# Substitutions in a minibinder against AP complex subunit sigma

The target was AP complex subunit sigma from Alveolata.

Target sequence: MIKAVIVVNNHGRPRLLRFYDGTPHEKQQHILRRTYQVVSQRPDDKSCCFAEDKELFGPGTKIVYRHFATLYFIFITDELESELGVLDLIQVFVQVLDSCFENVCELDLIYHFDKANFILDEIIVGGLVIETNVDNILQSISSVKKLVDSEASLFAAA

Starting binder sequence: SLPTLEELRQREKEFKELYKRKLKEHPGTSEEIKEIVEKQIKTLERFFKEGASREFLENLLNQWTMFVEYDIQ

A model of the two together, with the target as the first chain:
Amino acid sequence: MIKAVIVVNNHGRPRLLRFYDGTPHEKQQHILRRTYQVVSQRPDDKSCCFAEDKELFGPGTKIVYRHFATLYFIFITDELESELGVLDLIQVFVQVLDSCFENVCELDLIYHFDKANFILDEIIVGGLVIETNVDNILQSISSVKKLVDSEASLFAAA
Amino acid sequence: SLPTLEELRQREKEFKELYKRKLKEHPGTSEEIKEIVEKQIKTLERFFKEGASREFLENLLNQWTMFVEYDIQ
């Protein structure tokens, strides 16, 4: 099960935050701070993509992350998820974001929170990974975008 | 565990109060950040009026509350 998806910048400021395990808002803030402390202290090296904090999440919980320029993409999972599979899932999410935003940046996540969360919902529902193929995800997003143009216009006007 | 609409309205009120307090504590906050949060406030008001789902409203409130907490300092 995916427990949470966290996107945070190089200063620890959240840009996307999704909890699938019913974590209350105040605990989400604590988890965000602690998770950022754990990943930001590690070497910026592709071999350093896995972490643990047993006090924060308990035993069997894993922190899987990738650092892309100004953003940390962090997935928190239980022991039933493959760590390498979750790394691949992070890459899938970033590739889909890049395609949808034409080179995704931090400001796209700030201004277009709704679109970013909609993209995530095509990959993960209730902590379950439902799709991992980039082309299938993009096709699904394209089909739904035609049906929600008024909703997308509503979000953009904000 | 999903908040009621009344609880989400209270969270919206608390979000606006948080923003006002943070601006008072940090008068040097950039115009860009103020513009973003004021747009967030208008967007929340519109989504409540238009009957957005409680799950969507909760997610929005959680993320934008953290934006105010972390980006106004």

All structures and outcomes here were computed from models of the binding interface, and none was measured.

## Helix 3 and the loop before it

Trial 1 scored N62T against the starting design, the first reference; the predicted effect was inconsequential. On binder helix 3, N62 had rested against target H25 and formed a hydrogen bond with it. The threonine variant could not be placed reliably, so its contacts offered no explanation, and the reference stayed as it was.

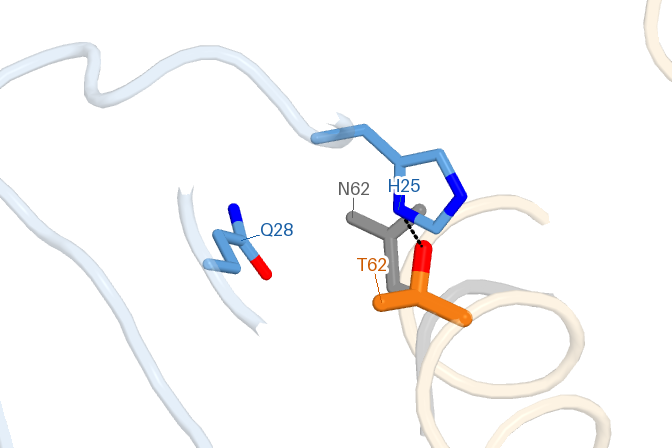
N62T beside target H25 and Q28, with the old side chain in gray, the new one in orange and target residues in blue. In every panel, a dashed line is a polar contact in that particular model; the description keeps to bonds found in a majority of the models.

In trial 2, our calculations indicated that Y70F favored complex formation. On helix 3, Y70 had lain against target R13, P14 and L32, with a hydrogen bond to R33 and another from its backbone to R13. Phenylalanine lost both bonds but kept those neighbors and also fitted against target Q29 and R33. Elsewhere, binder N62 lost its hydrogen bond and close contact with target H25. The site seemed to value the ring more than the hydroxyl, whose bond may not have repaid the cost of shedding water. Y70F was carried forward.

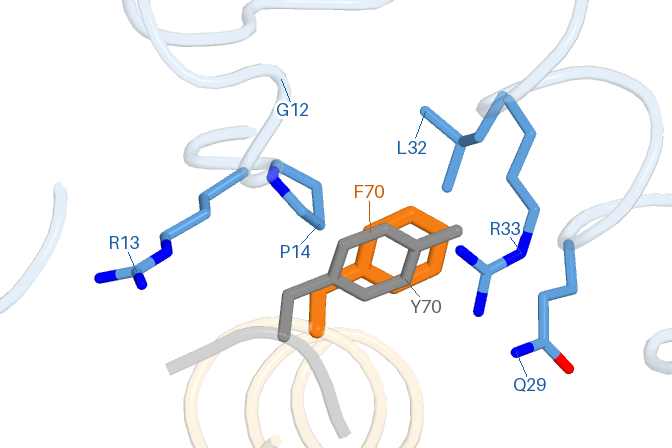
Y70F among target R13, P14, Q29, L32 and R33.

With S53K included in trial 3, the binder was predicted to track the reference closely. Neither serine nor lysine made a lasting target contact from this binder loop, so the added charge probably had little to act on. S53 was retained.

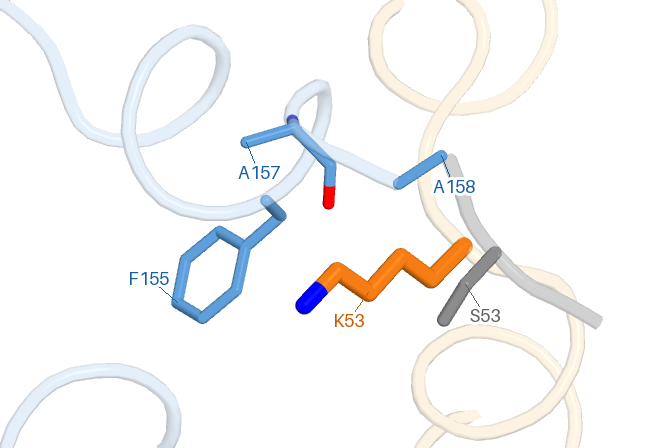
S53K, shown with target F155, A157 and A158.

Trial 4 scored F70T, and the computed verdict was detrimental. Binder F70 had spanned target R13, P14, Q29, L32 and R33, whereas the threonine variant had no dependable placement. A short, branched side chain presumably could not cover the same surface, and threonine is also a poor helix former. F70 stayed.

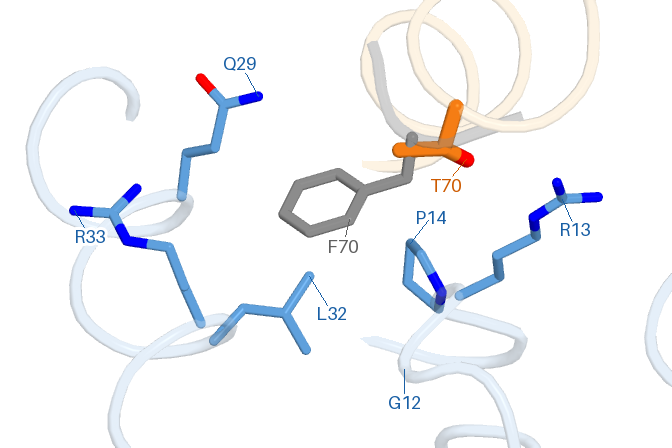
F70T with target R13, P14, Q29, L32 and R33.

The calculations for trial 5 found N62H neutral toward complex formation. In the reference, binder N62 only grazed target H25. Histidine settled against both H25 and Q28 and hydrogen-bonded to the latter, while binder F56 gained contact with target D114 and binder Q63 with target L17. These additions brought no clear predicted advantage, and the substitution was set aside.

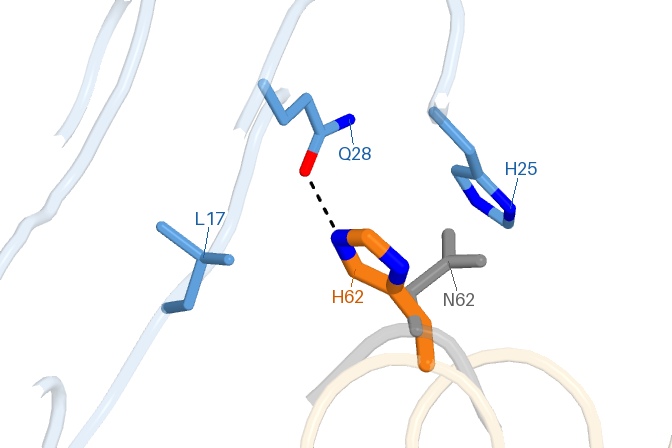
N62H near target L17, H25 and Q28.

## The acidic ends of helices 3 and 2

Carrying D71K in trial 6, the binder was expected to fall far short of the reference. Near the end of helix 3, D71 had leaned on target R13 and formed salt bridges with target R13 and R15. The variant's position was uncertain, but a positive side chain facing two arginines would plausibly replace attraction with repulsion. The substitution was dropped.

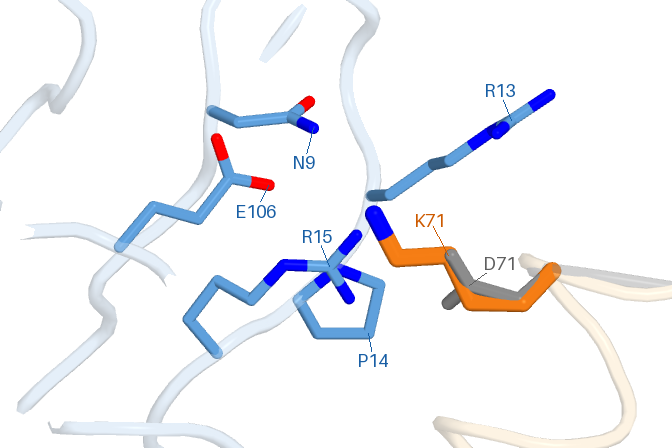
D71K, with the variant laid onto the earlier design's pose, alongside target N9, R13, P14, R15 and E106.

Trial 7 scored D71S; the prediction was strongly detrimental. Serine could not form the salt bridges that aspartate had made with target R13 and R15, and again no reliable arrangement emerged. Since a neutral residue also fared so badly, losing the negative charge appeared costly even without added repulsion. Binder D71 was kept.

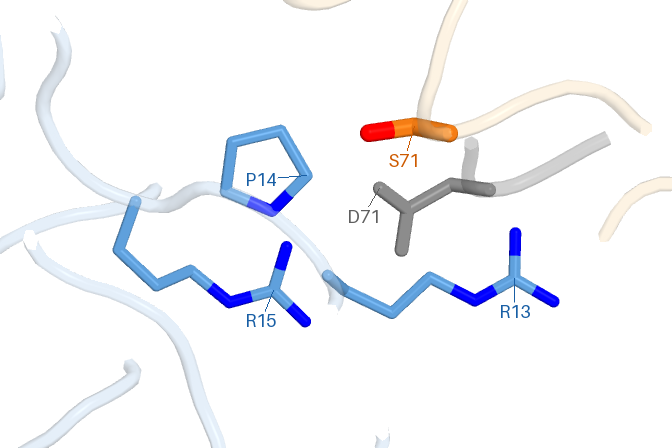
D71S beside target R13, P14 and R15.

In trial 8, the calculations indicated that E50F disfavored complex formation. On binder helix 2, E50 had made only glancing contact with target A152, and the variant could not be positioned with confidence. The contacts did not explain the decline, although a hydrophobic ring may have been a poor substitute for a charge at the rim of the interface. E50 remained.

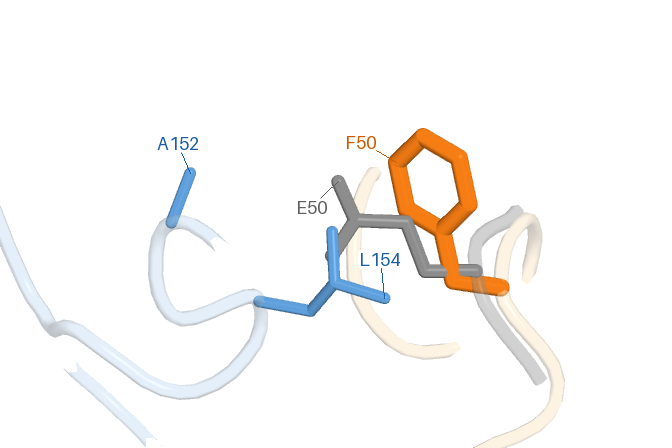
E50F with target A152 and L154.

## The hydrophobic face around target F113 and I110

With L60A in trial 9, the binder was predicted to outbind the reference by a wide margin. Both leucine and alanine at this helix 3 position touched target F113, and after the substitution binder F56 reached that ring too. Leucine may have crowded the site, whereas alanine, which also suits a helix well, could have left room for the ring to nest among several binder side chains. The reference became Y70F+L60A.

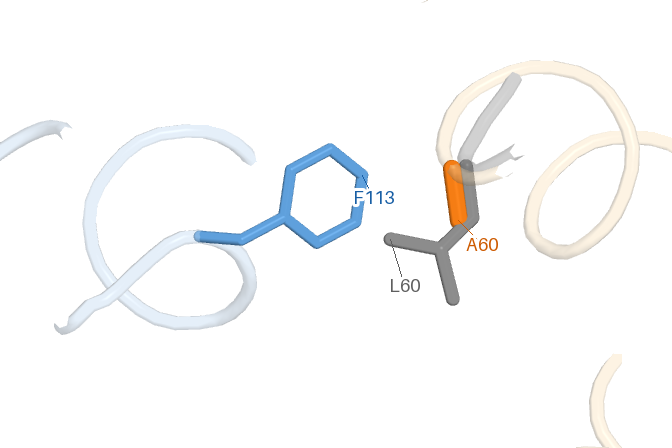
L60A beside target F113.

Trial 10 scored F47L, with a detrimental result in the model. On binder helix 2, neither phenylalanine in this reference nor leucine in the variant held a consistent target contact. Direct contacts therefore did not account for the loss, and F47 was retained.

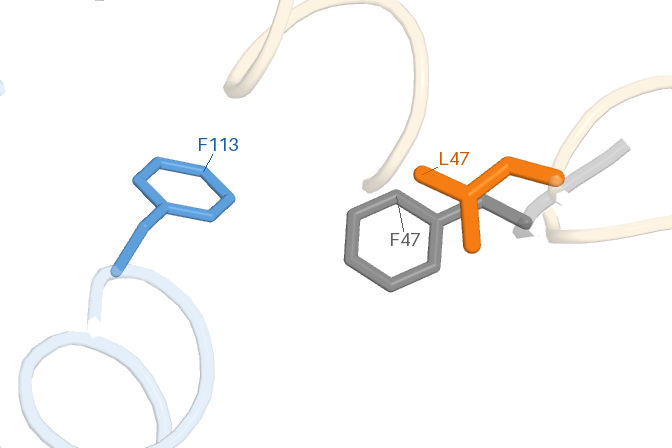
F47L, shown with target F113.

For trial 11, our calculations indicated that F67W worked against complex formation. On helix 3, F67 had rested on target I110, and tryptophan kept that contact while extending to target R15. Binder N62 gained a hydrogen bond to target Q28, but binder D71 lost its salt bridge to target R13. The larger ring may have disturbed the fit along the target's arginine-bearing loop. It was not carried forward.

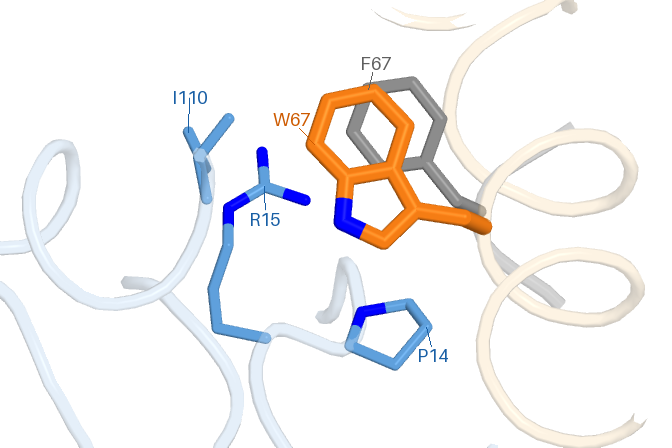
F67W among target P14, R15 and I110.

With N62L in trial 12, the binder was expected to stay about level with the reference. Binder N62 had brushed target L17, H25 and Q28, while leucine sat firmly against target L17 and F19. Binder E69 gained contact with target Q29, but binder Q63 parted from target L16 and binder T65 from target H25. The gains and losses may have canceled, and asparagine stayed.

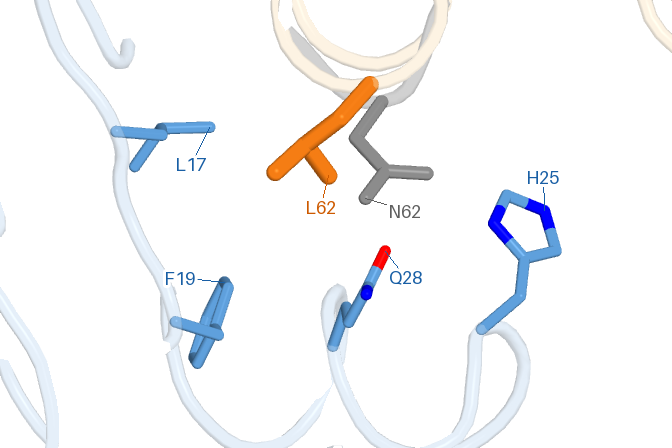
N62L with target L17, F19, H25 and Q28.

Trial 13 scored W64V; the computed effect was detrimental. Valine on helix 3 still touched target F113, as tryptophan had, but the surrounding contacts shifted. Binder Q40 and T43 met F113 while binder F56 and A60 lost it, and target Y111 exchanged binder I36 for K39. Removing the large ring apparently moved this target patch from hydrophobic partners toward more polar ones on helix 2. W64 was kept.

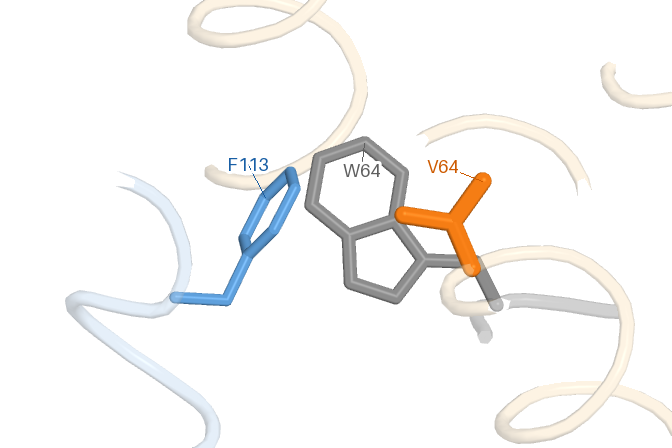
W64V next to target F113.

## The surfaces facing target H25, Q29 and F113

In trial 14, the calculations indicated that M66A favored complex formation. On helix 3, M66 had stretched across target L17, H25, Q28, Q29 and L32, whereas alanine only skimmed target P14, L17 and Q29. Binder Q63 gained contact with target L17 and binder E69 with target Q29. Meanwhile, binder T65 lost target H25, and binder D71 lost its salt bridge to target R13.

Despite its many neighbors, methionine may have acted as a wedge, and trimming it could have let the helix seat better. The R13 bridge had also disappeared with F67W, so its loss alone did not decide an outcome. The reference became Y70F+L60A+M66A.

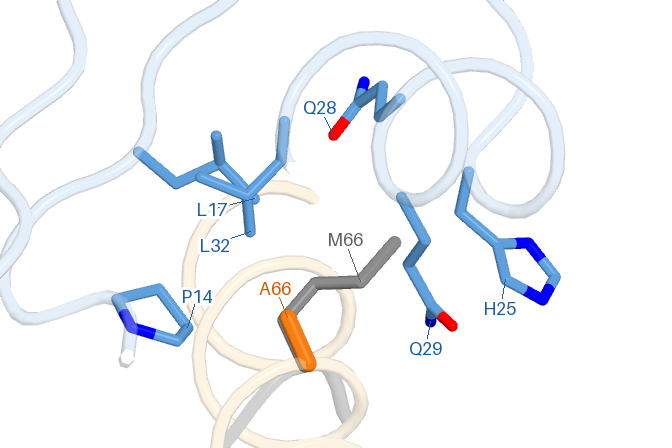
M66A among target P14, L17, H25, Q28, Q29 and L32.

With F47L applied to this reference in trial 15, the binder was predicted to perform much as before. Binder F47 now touched target F113, and leucine made no persistent target contact. The same substitution had been detrimental when the ring had no steady contact to lose, so its effect seemed to depend on the background in a way the contacts did not explain. F47 stayed.

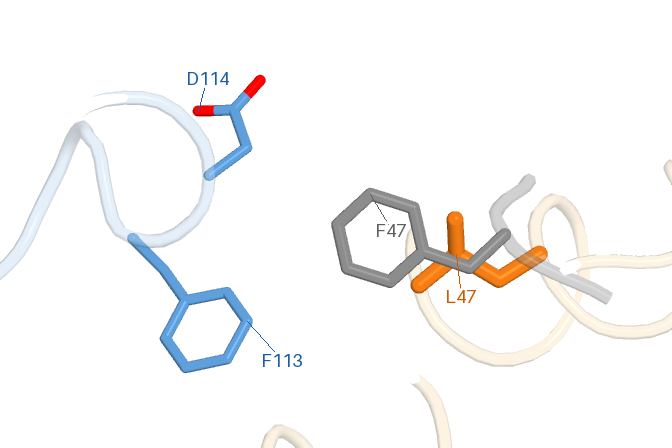
F47L in a close-up with target F113 and D114.

Trial 16 scored W64F, and the predicted verdict was inconsequential. Phenylalanine lay against target F113 just as tryptophan had. Taken with the valine result, this suggested that binder position 64 needed a sizable, probably aromatic side chain, and that a single ring was enough. The reference was unchanged.

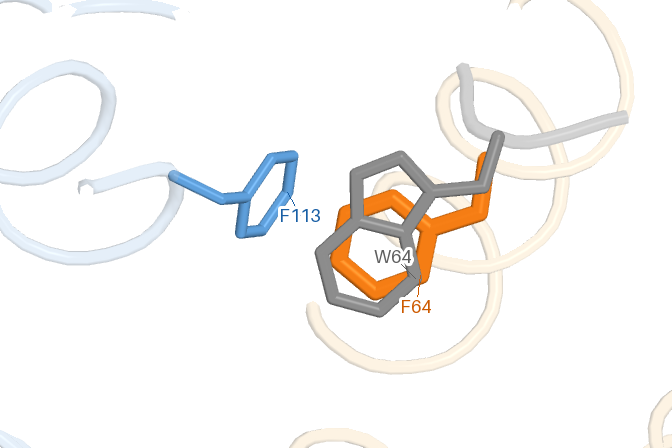
W64F beside target F113.

Our calculations for trial 17 found T65H neutral toward complex formation. On helix 3, T65 had been in faint contact with target Q29, while histidine leaned against target H25. That pairing apparently added little, and threonine was retained.

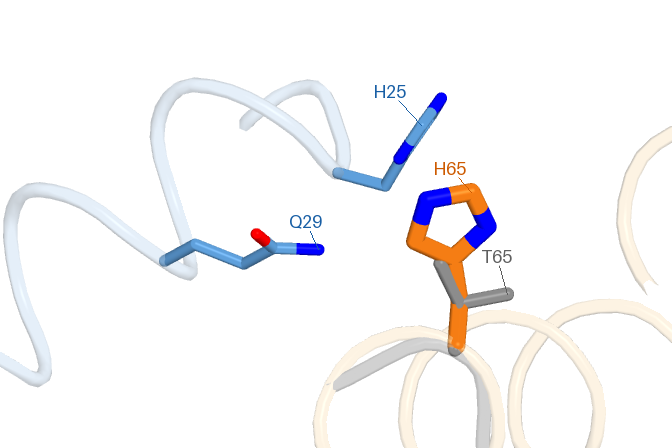
T65H with target H25 and Q29.

With R11L in trial 18, the binder was predicted to underperform the reference by a large margin. R11 had reached from binder helix 1 to target H25, whereas leucine found no regular partner on the target. H25 also lost binder N62 and met binder T65 instead. Arginine's length or charge may have helped organize this edge, though these modest contact changes did not fully explain so large a drop. R11 was kept.

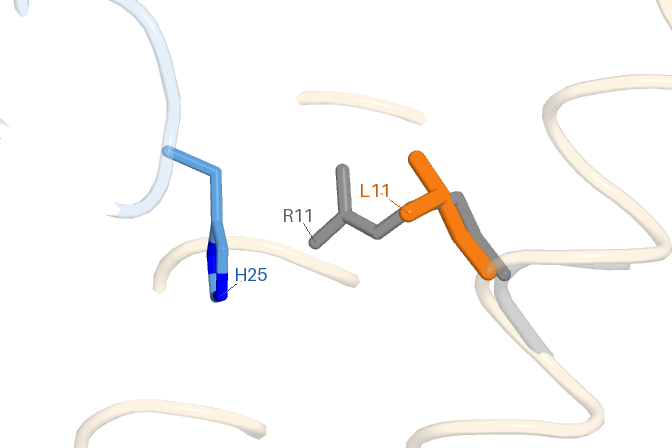
R11L, shown with target H25.

## The complete interface

The highest-ranked design was Y70F+L60A+M66A. It was predicted to bind far better than the starting design, and its interface was modelled with confidence.

Final binder sequence: SLPTLEELRQREKEFKELYKRKLKEHPGTSEEIKEIVEKQIKTLERFFKEGASREFLENALNQWTAFVEFDIQ

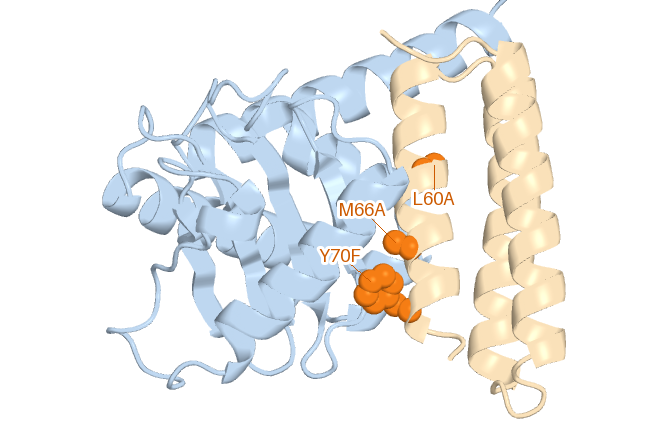
The whole final complex, with the target in pale blue, the binder in pale orange and the side chains changed by Y70F+L60A+M66A as orange spheres.

The predictions favored an interface carried mainly by binder helix 3, with a negative charge and an aromatic ring near its end. In the final model, binder D71 formed a salt bridge with target R15 and lay against target R13, while binder F70 covered target P14, Q29, L32 and R33. Phenylalanine was preferred there over both tyrosine and threonine. Binder Q63 hydrogen-bonded to the backbone of target R15 and L17, although no substitution tested its importance.

Small side chains were favored at binder positions 60 and 66, set among larger hydrophobic neighbors. Target F113 was met by binder A60, F47, F56 and W64, with either tryptophan or phenylalanine acceptable at 64. Target I110 was met by binder F67 and the untested I36. Outside helix 3, the predictions favored keeping binder R11 near target H25 and glutamate at binder position 50. Binder positions 53, 62 and 65 tolerated the substitutions tried without benefiting from them.

The predictions argued most strongly against removing or reversing the charge at binder position 71, and against leucine at 11 or 60. They also disfavored methionine at 66, valine at 64, tryptophan at 67, phenylalanine at 50 and, in one background, leucine at 47. Extra contacts alone were a poor guide to predicted binding, since every substitution carried forward made a side chain smaller.